A tyrosine on a β-strand, flanked by an isoleucine and a serine, marked the site that this nanobody (VHH) faced on its target, a predicted lactoylglutathione lyase from Gammaproteobacteria.

The target sequence, possibly one domain of the protein: MKMNYFLFGTNDMRRSIAFYDAFFEGSGTNKIYSEGRMTLWANGEFMFGIVEPFDGEDATNGNGTMLGLNVDSSEEVERLYKKALDLGGASEGEPGMRSGRYAAYVRDLDKNKICLYVM

The starting nanobody: QVQLQESGGGLVQPGGSLRLSCAASGFTDGTLFSYWVRQAPEKGLEWVSTITLSTGRTYYKDSVKGRFTVSRDNAKNTLYLQMNSLKPEDAAQYYCAALPLEGDGLESYRGQGTQVTVSS

All structures and binding outcomes here were computed, and none was measured. Numbering is sequential along each chain and follows no antibody scheme.

That tyrosine was target Y33. In the starting model, the binder's CDR1 and CDR2 gathered around it, covering the strand from target I32 to E35, while CDR3 reached target Y5. The framework contributed too, with binder W47 against target N30 and I32, and binder L45 and R110 at target E45.

## Round 1: Y59S

Binder Y59, in CDR2, lay against target I32 and Y33 and hydrogen-bonded to the backbone of S34. Shortening it to serine was predicted to be deleterious, and the starting design remained the running best. The variant could not be placed reliably. Serine keeps a hydroxyl, but probably lacked both the reach and the packing surface of the ring.

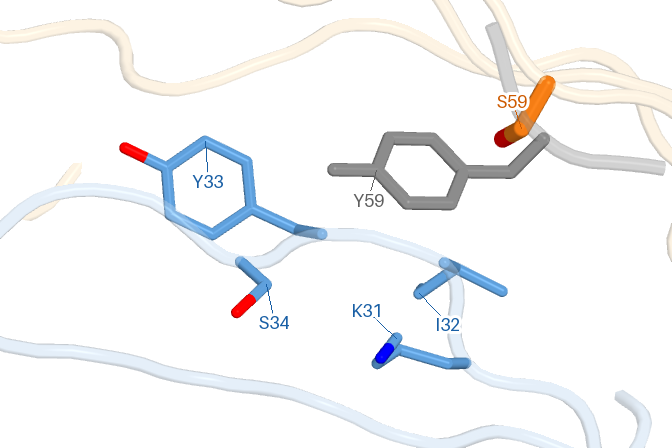
Y59S beside target K31, I32, Y33 and S34, with the old side chain gray, the new one orange and target residues blue. These views use one predicted model apiece and draw its polar contacts as dashes; the text goes by what most predictions agree on, which may be fewer bonds.

## Round 2: G103I

G103, in the binder's CDR3, had no consistent contact with the target. Isoleucine here was predicted to be deleterious and was dropped. No dependable binding mode emerged, so I can only suggest that a greasy, β-branched side chain suited this part of the loop poorly.

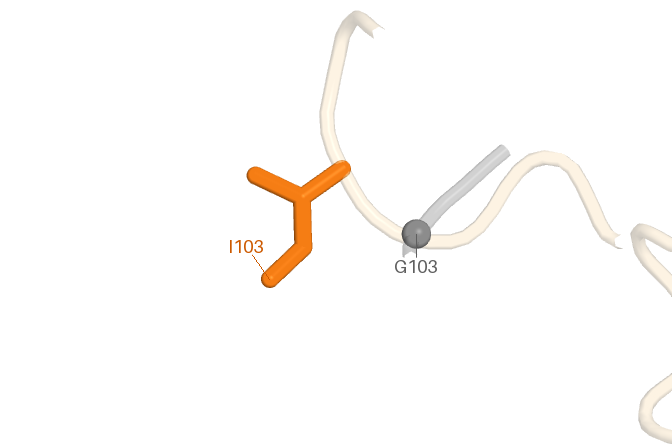
G103I, with no target residue near enough to be drawn.

## Round 3: G105A

This mutation added a methyl group to binder G105, a CDR3 residue that grazed target Y5. It was predicted to be beneficial, and the variant became the running best. Alanine still only grazed Y5, so the contacts did not explain the gain. Replacing glycine may have steadied the backbone.

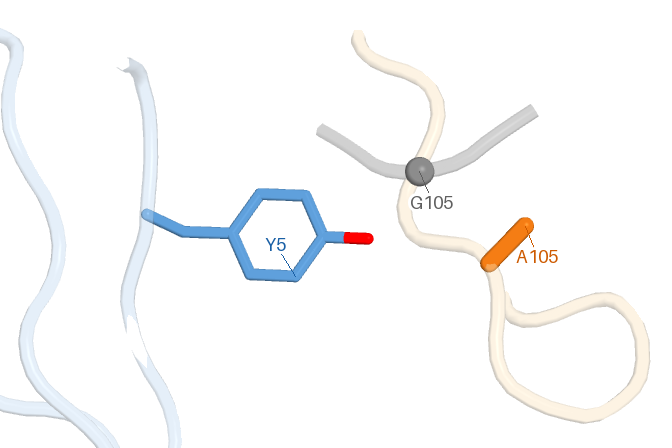
G105A near target Y5, with the old binder laid onto the new pose.

## Round 4: D104Y

In the running best, binder D104 of CDR3 formed a salt bridge with target R37 and rested against F54. The change to tyrosine was predicted to be deleterious and was not kept. Tyrosine still met target F54 and made a backbone hydrogen bond to Y5, but the salt bridge vanished, as did a hydrogen bond from the backbone of binder G103 to target R37. The new contact apparently could not repay the lost hold on the arginine.

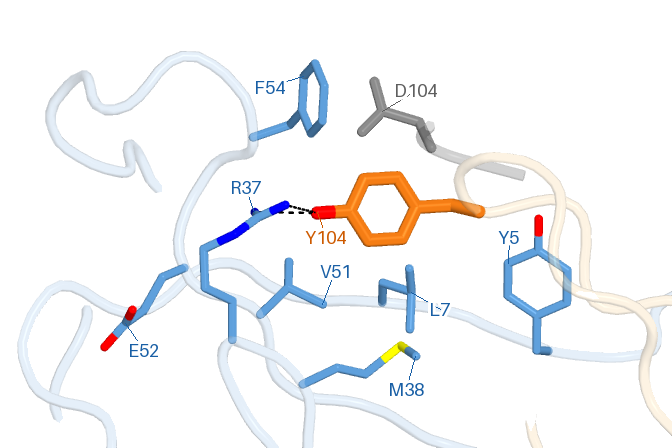
D104Y among target residues including Y5, R37 and F54.

## Round 5: L32I, S54H and D104M

Each binder loop took a mutation. L32 in CDR1 had leaned on target Y33, S54 in CDR2 had hydrogen-bonded to target E35, and D104 had engaged target R37 and F54. The combination was predicted to be strongly deleterious and was discarded. It gave no trustworthy complex. Removing the charge opposite target R37 plausibly hurt, though the blame could not be apportioned.

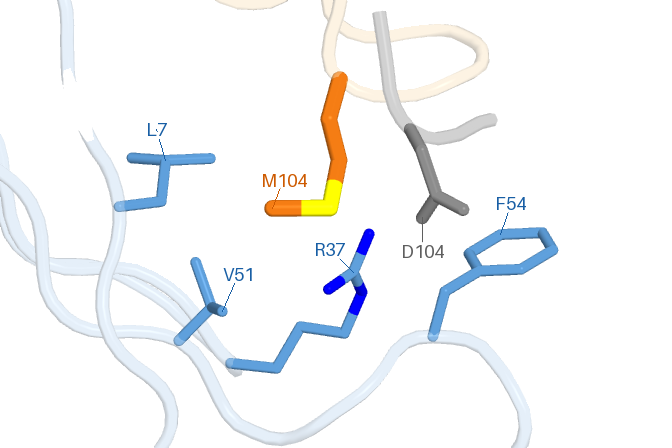
D104M with target L7, R37, V51 and F54.

## Round 6: T55G

Binder T55, in CDR2, hydrogen-bonded to target E35. Stripping it to glycine was predicted to be strongly deleterious, so threonine stayed. The binder's position became uncertain. Glycine has no hydroxyl to offer a carboxylate and also loosens the backbone, and either effect could have unsettled the loop.

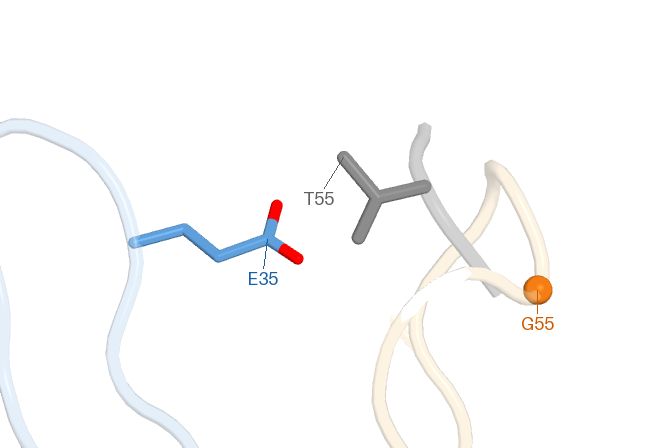
T55G near target E35, with the variant laid onto the earlier design's pose.

## Round 7: P100G

P100 sat in the binder's CDR3 without any lasting target contact. Glycine was predicted to be beneficial there and joined G105A in the running best. It made no lasting contact either, which suggests an indirect effect. Release from proline's ring may have let neighbouring residues settle better on the target.

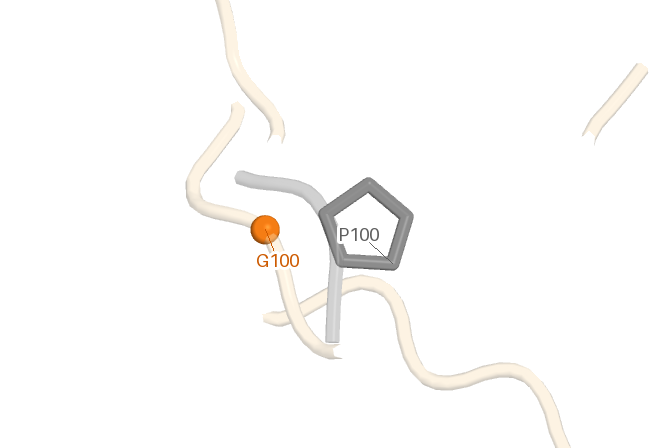
P100G, with no target residue within drawing distance.

## Round 8: Y59D

Aspartate replaced binder Y59, which covered target I32 and Y33 and bonded to the S34 backbone. The mutation was predicted to be deleterious and was set aside. Aspartate merely brushed target K31 and I32. Binder T52 also lost its hydrogen bond to target E35, and binder L101 its packing against target M38. As with serine, a short polar group seemed unable to stand in for the aromatic ring.

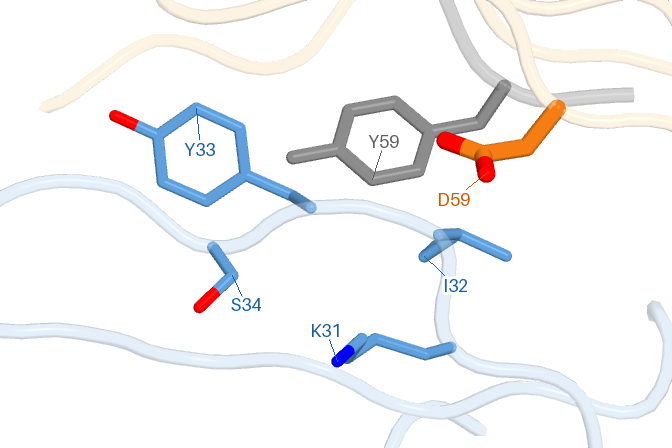
Y59D alongside target K31, I32, Y33 and S34.

## Round 9: S54R

Binder S54, a hydrogen-bond partner of target E35, became arginine. This was predicted to be neutral, leaving the running best unchanged. Despite its complementary charge, arginine made only glancing contact with E35. The serine's hydrogen bond therefore looked dispensable, perhaps because binder T52 and T55 served the same glutamate.

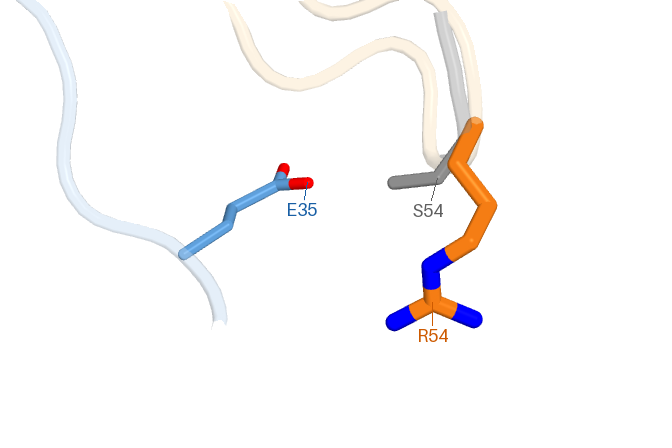
S54R next to target E35.

## Round 10: F33E, R57S and L99F

Binder F33 in CDR1 nestled against target I32, Y33 and L40. Binder R57 in CDR2 skimmed target S34 and E35, and binder L99 in CDR3 pressed on target L40 and M47. Together the mutations were predicted to be strongly deleterious, and none was retained. No reliable pose resulted. A carboxylate in a hydrophobic patch is a likely liability, but the bulkier ring at binder position 99 could also have contributed.

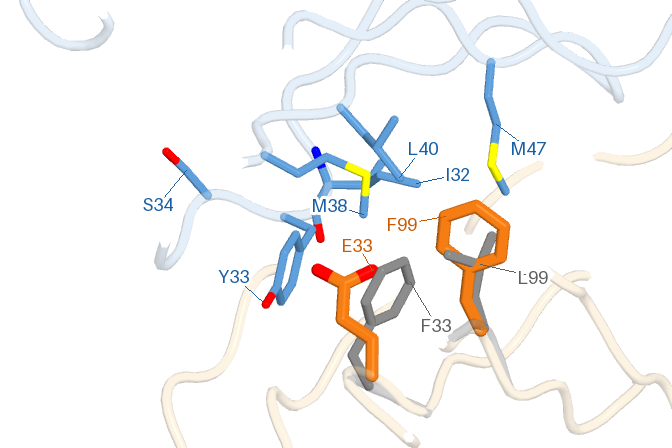
L99F and F33E near target I32, Y33, L40 and M47, with the variant laid onto the earlier design's pose.

## Round 11: G103E

By now binder G103 was hydrogen-bonding through its backbone to target R37. Glutamate in its place was predicted to be neutral and was not adopted. The backbone bond survived, the side chain lay against target F54, and binder L106 picked up target L40, but no salt bridge appeared. Glycine was evidently not essential, so isoleucine's earlier cost more likely reflected its branching or hydrophobicity.

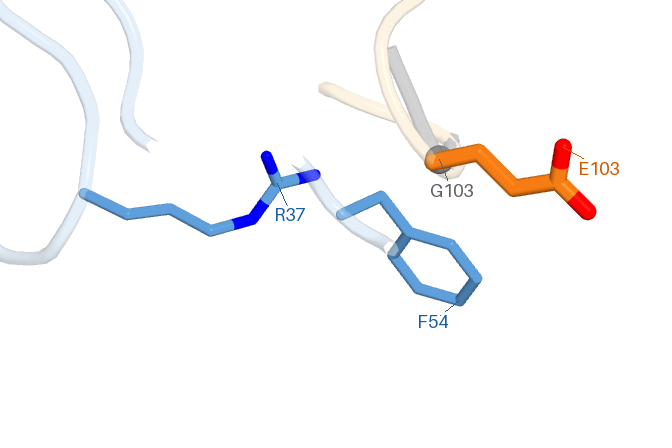
G103E with target R37 and F54.

## Round 12: A105V

Binder A105, in light contact with target Y5, was enlarged to valine. The prediction was neutral, and alanine stayed. Valine touched Y5 just as lightly. That fitted the idea that this position benefited from a backbone less flexible than glycine's, with nothing more to gain from bulk.

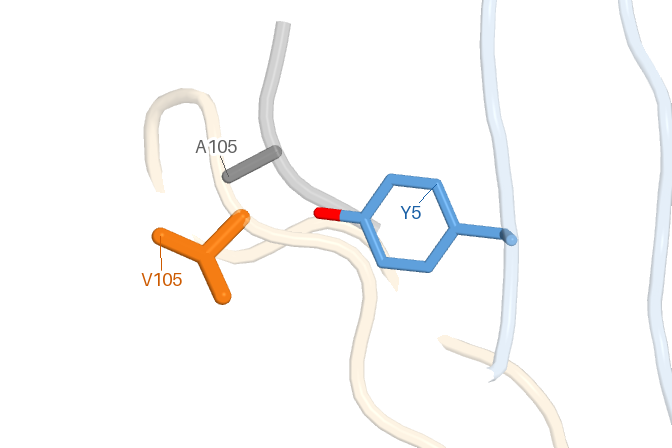
A105V beside target Y5.

## Round 13: L99Y

Binder L99 sat against target L40 and M47. Exchanging it for tyrosine was predicted to be strongly deleterious, and the running best stood. Tyrosine kept target M47 but lost L40, while binder L45 gained a backbone hydrogen bond to target E45. A long, rigid ring with a polar tip probably fitted this aliphatic patch much less well than leucine.

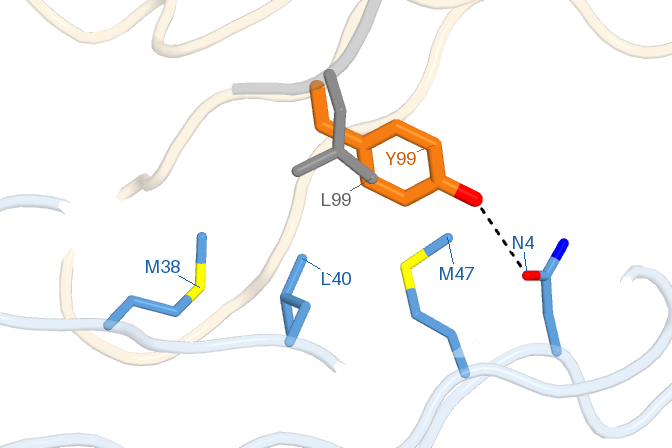
L99Y among target N4, M38, L40 and M47.

## Round 14: F33Y, Y59H and D104N

Binder F33 and Y59 shared target I32 and Y33, the former also reaching target L40 and the latter the S34 backbone. Binder D104 paired with target R37 and met F54 through packing and a bond to its backbone. The set was predicted to be strongly deleterious and went no further. The complex could not be modelled with confidence. Each change looks conservative, but adding a hydroxyl, shrinking a ring and removing a charge may have weakened several anchors at once.

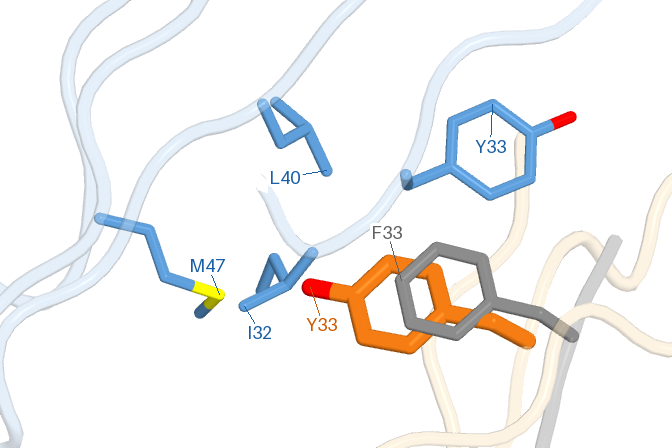
Binder F33Y with target I32, Y33, L40 and M47.

## Round 15: L32W, F33M and L106I

All these mutations exchanged hydrophobic residues. Binder L32 had touched target Y33, binder F33 target I32, Y33 and L40, and binder L106, in CDR3, target Y5 and M38. The result was predicted to be strongly deleterious and was rejected.

Tryptophan found no stable partner, methionine held only target Y33, and isoleucine met target Y5, L40 and M47. At target E35, binder R57 gained a salt bridge while binder S54 lost its hydrogen bond, and binder L101 picked up target Y33. Thinner CDR1 packing may have outweighed the gains, although no mutation was isolated.

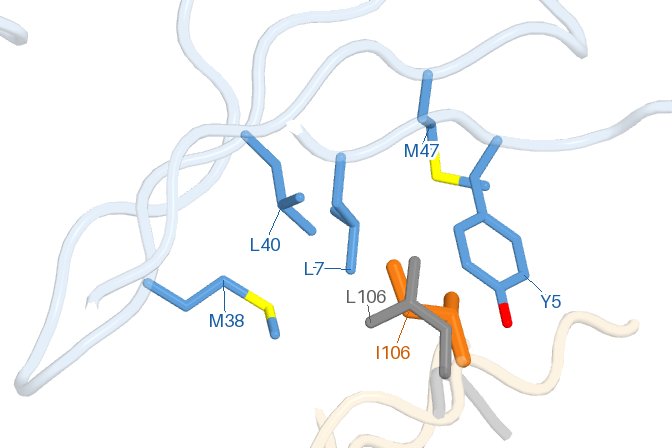
L106I among target Y5, L7, M38, L40 and M47.

## Round 16: F33L

Here binder F33 alone was changed, putting leucine where the ring had bridged target I32, Y33 and L40. This was predicted to be deleterious, so phenylalanine remained. Leucine reached only target Y33. Hydrophobicity alone seemed insufficient, and the patch probably needed the breadth of the ring.

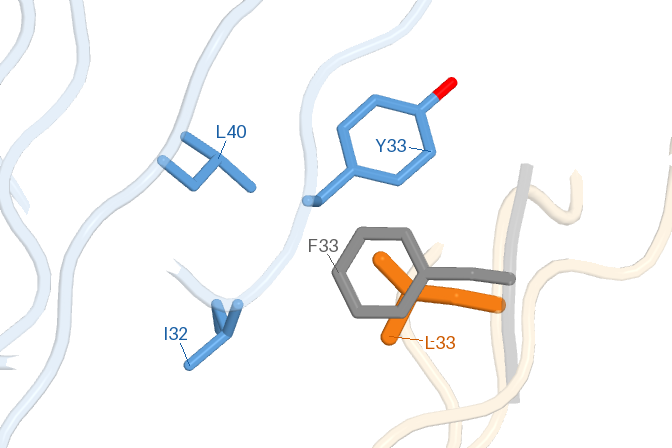
Binder F33L facing target I32, Y33 and L40.

## Round 17: F33Y, Y35R and L101K

Besides binder F33, with its contacts to target I32, Y33 and L40, this round altered CDR1's Y35, which rested on target M47, and CDR3's L101, which rested on target M38. The trio was predicted to be strongly deleterious and was not carried forward.

The new tyrosine kept target Y33 and L40 but lost I32. Arginine only skimmed target I32 and M47, and lysine came close to the positive charge of target R37. Polar groups on a nonpolar surface and charge repulsion could both have contributed.

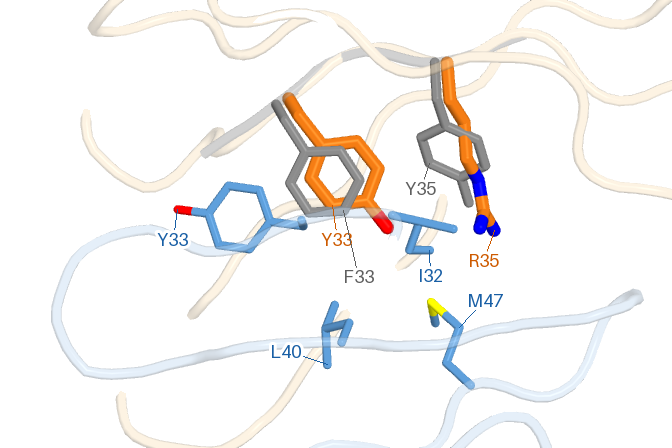
Binder F33Y and Y35R with target I32, Y33, L40 and M47.

## Round 18: L53I, R57T and L101S

In the binder's CDR2, L53 had no regular target contact and R57 brushed target S34 and E35, while binder L101 lay on target M38. These mutations were jointly predicted to be beneficial, and all entered the running best.

Neither isoleucine nor serine held a steady contact, and threonine just reached target E35. The new packing lay elsewhere, between binder Y59 and target K31 and between binder L106 and target L40. Changes at the rim may have let these anchors seat better, but no single mutation could be credited.

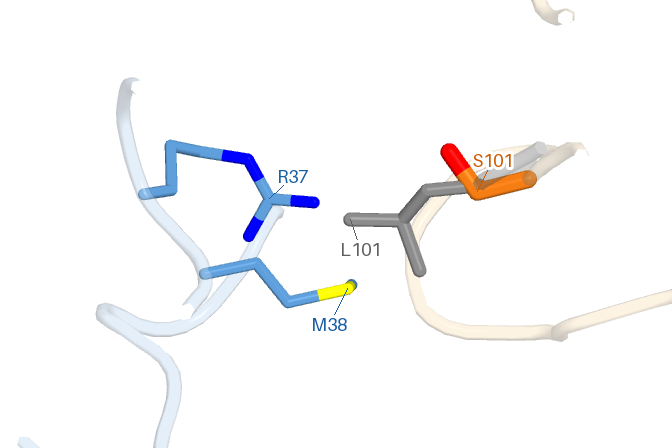
L101S near target R37 and M38.

## The final design

The overall best carried L53I, R57T, P100G, L101S and G105A. It was predicted to be a large improvement on the start, and its interface was modelled with confidence.

Its sequence: QVQLQESGGGLVQPGGSLRLSCAASGFTDGTLFSYWVRQAPEKGLEWVSTITISTGTTYYKDSVKGRFTVSRDNAKNTLYLQMNSLKPEDAAQYYCAALGSEGDALESYRGQGTQVTVSS

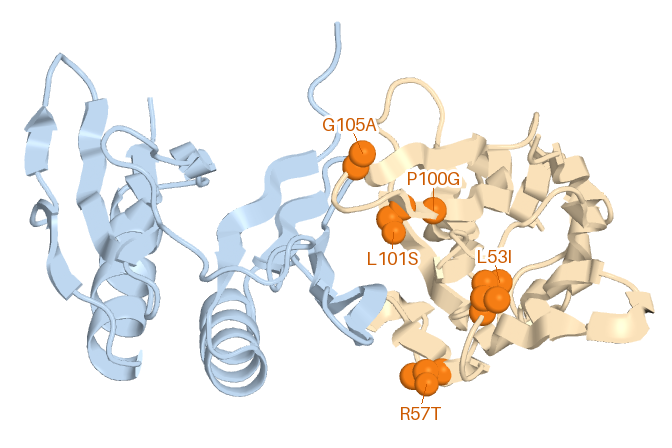
The whole final complex, with the target pale blue, the binder pale orange and side chains that differ from the start as orange spheres.

## What this target wants from a binder

The predictions favored aromatic cover for target I32 and Y33, with phenylalanine at binder position 33 extending to target L40, and tyrosine at binder position 59 bonding to the backbone of target S34. Binder L32, W47 and T50 surrounded this core, and binder Y35 met target M47, though none of these was varied alone. At binder position 99, also against target M47, leucine was much preferred to tyrosine.

For the charged residues, the models favored hydroxyls facing target E35, from binder T55 and probably T52, and aspartate at binder position 104 opposite target R37. Nearby, binder L106 covered target Y5, M38 and L40.

The predicted gains came from mutations around these anchors, mostly at positions with little direct contact, and left small residues at binder positions 100, 101 and 105. The predictions disfavored shrinking the aromatic anchors, removing the side chain of binder T55, giving up the salt bridge to target R37, or placing isoleucine at binder position 103. Less certainly, since the evidence came from combined mutations, they also disfavored charged side chains on the hydrophobic patch or a positive charge beside target R37.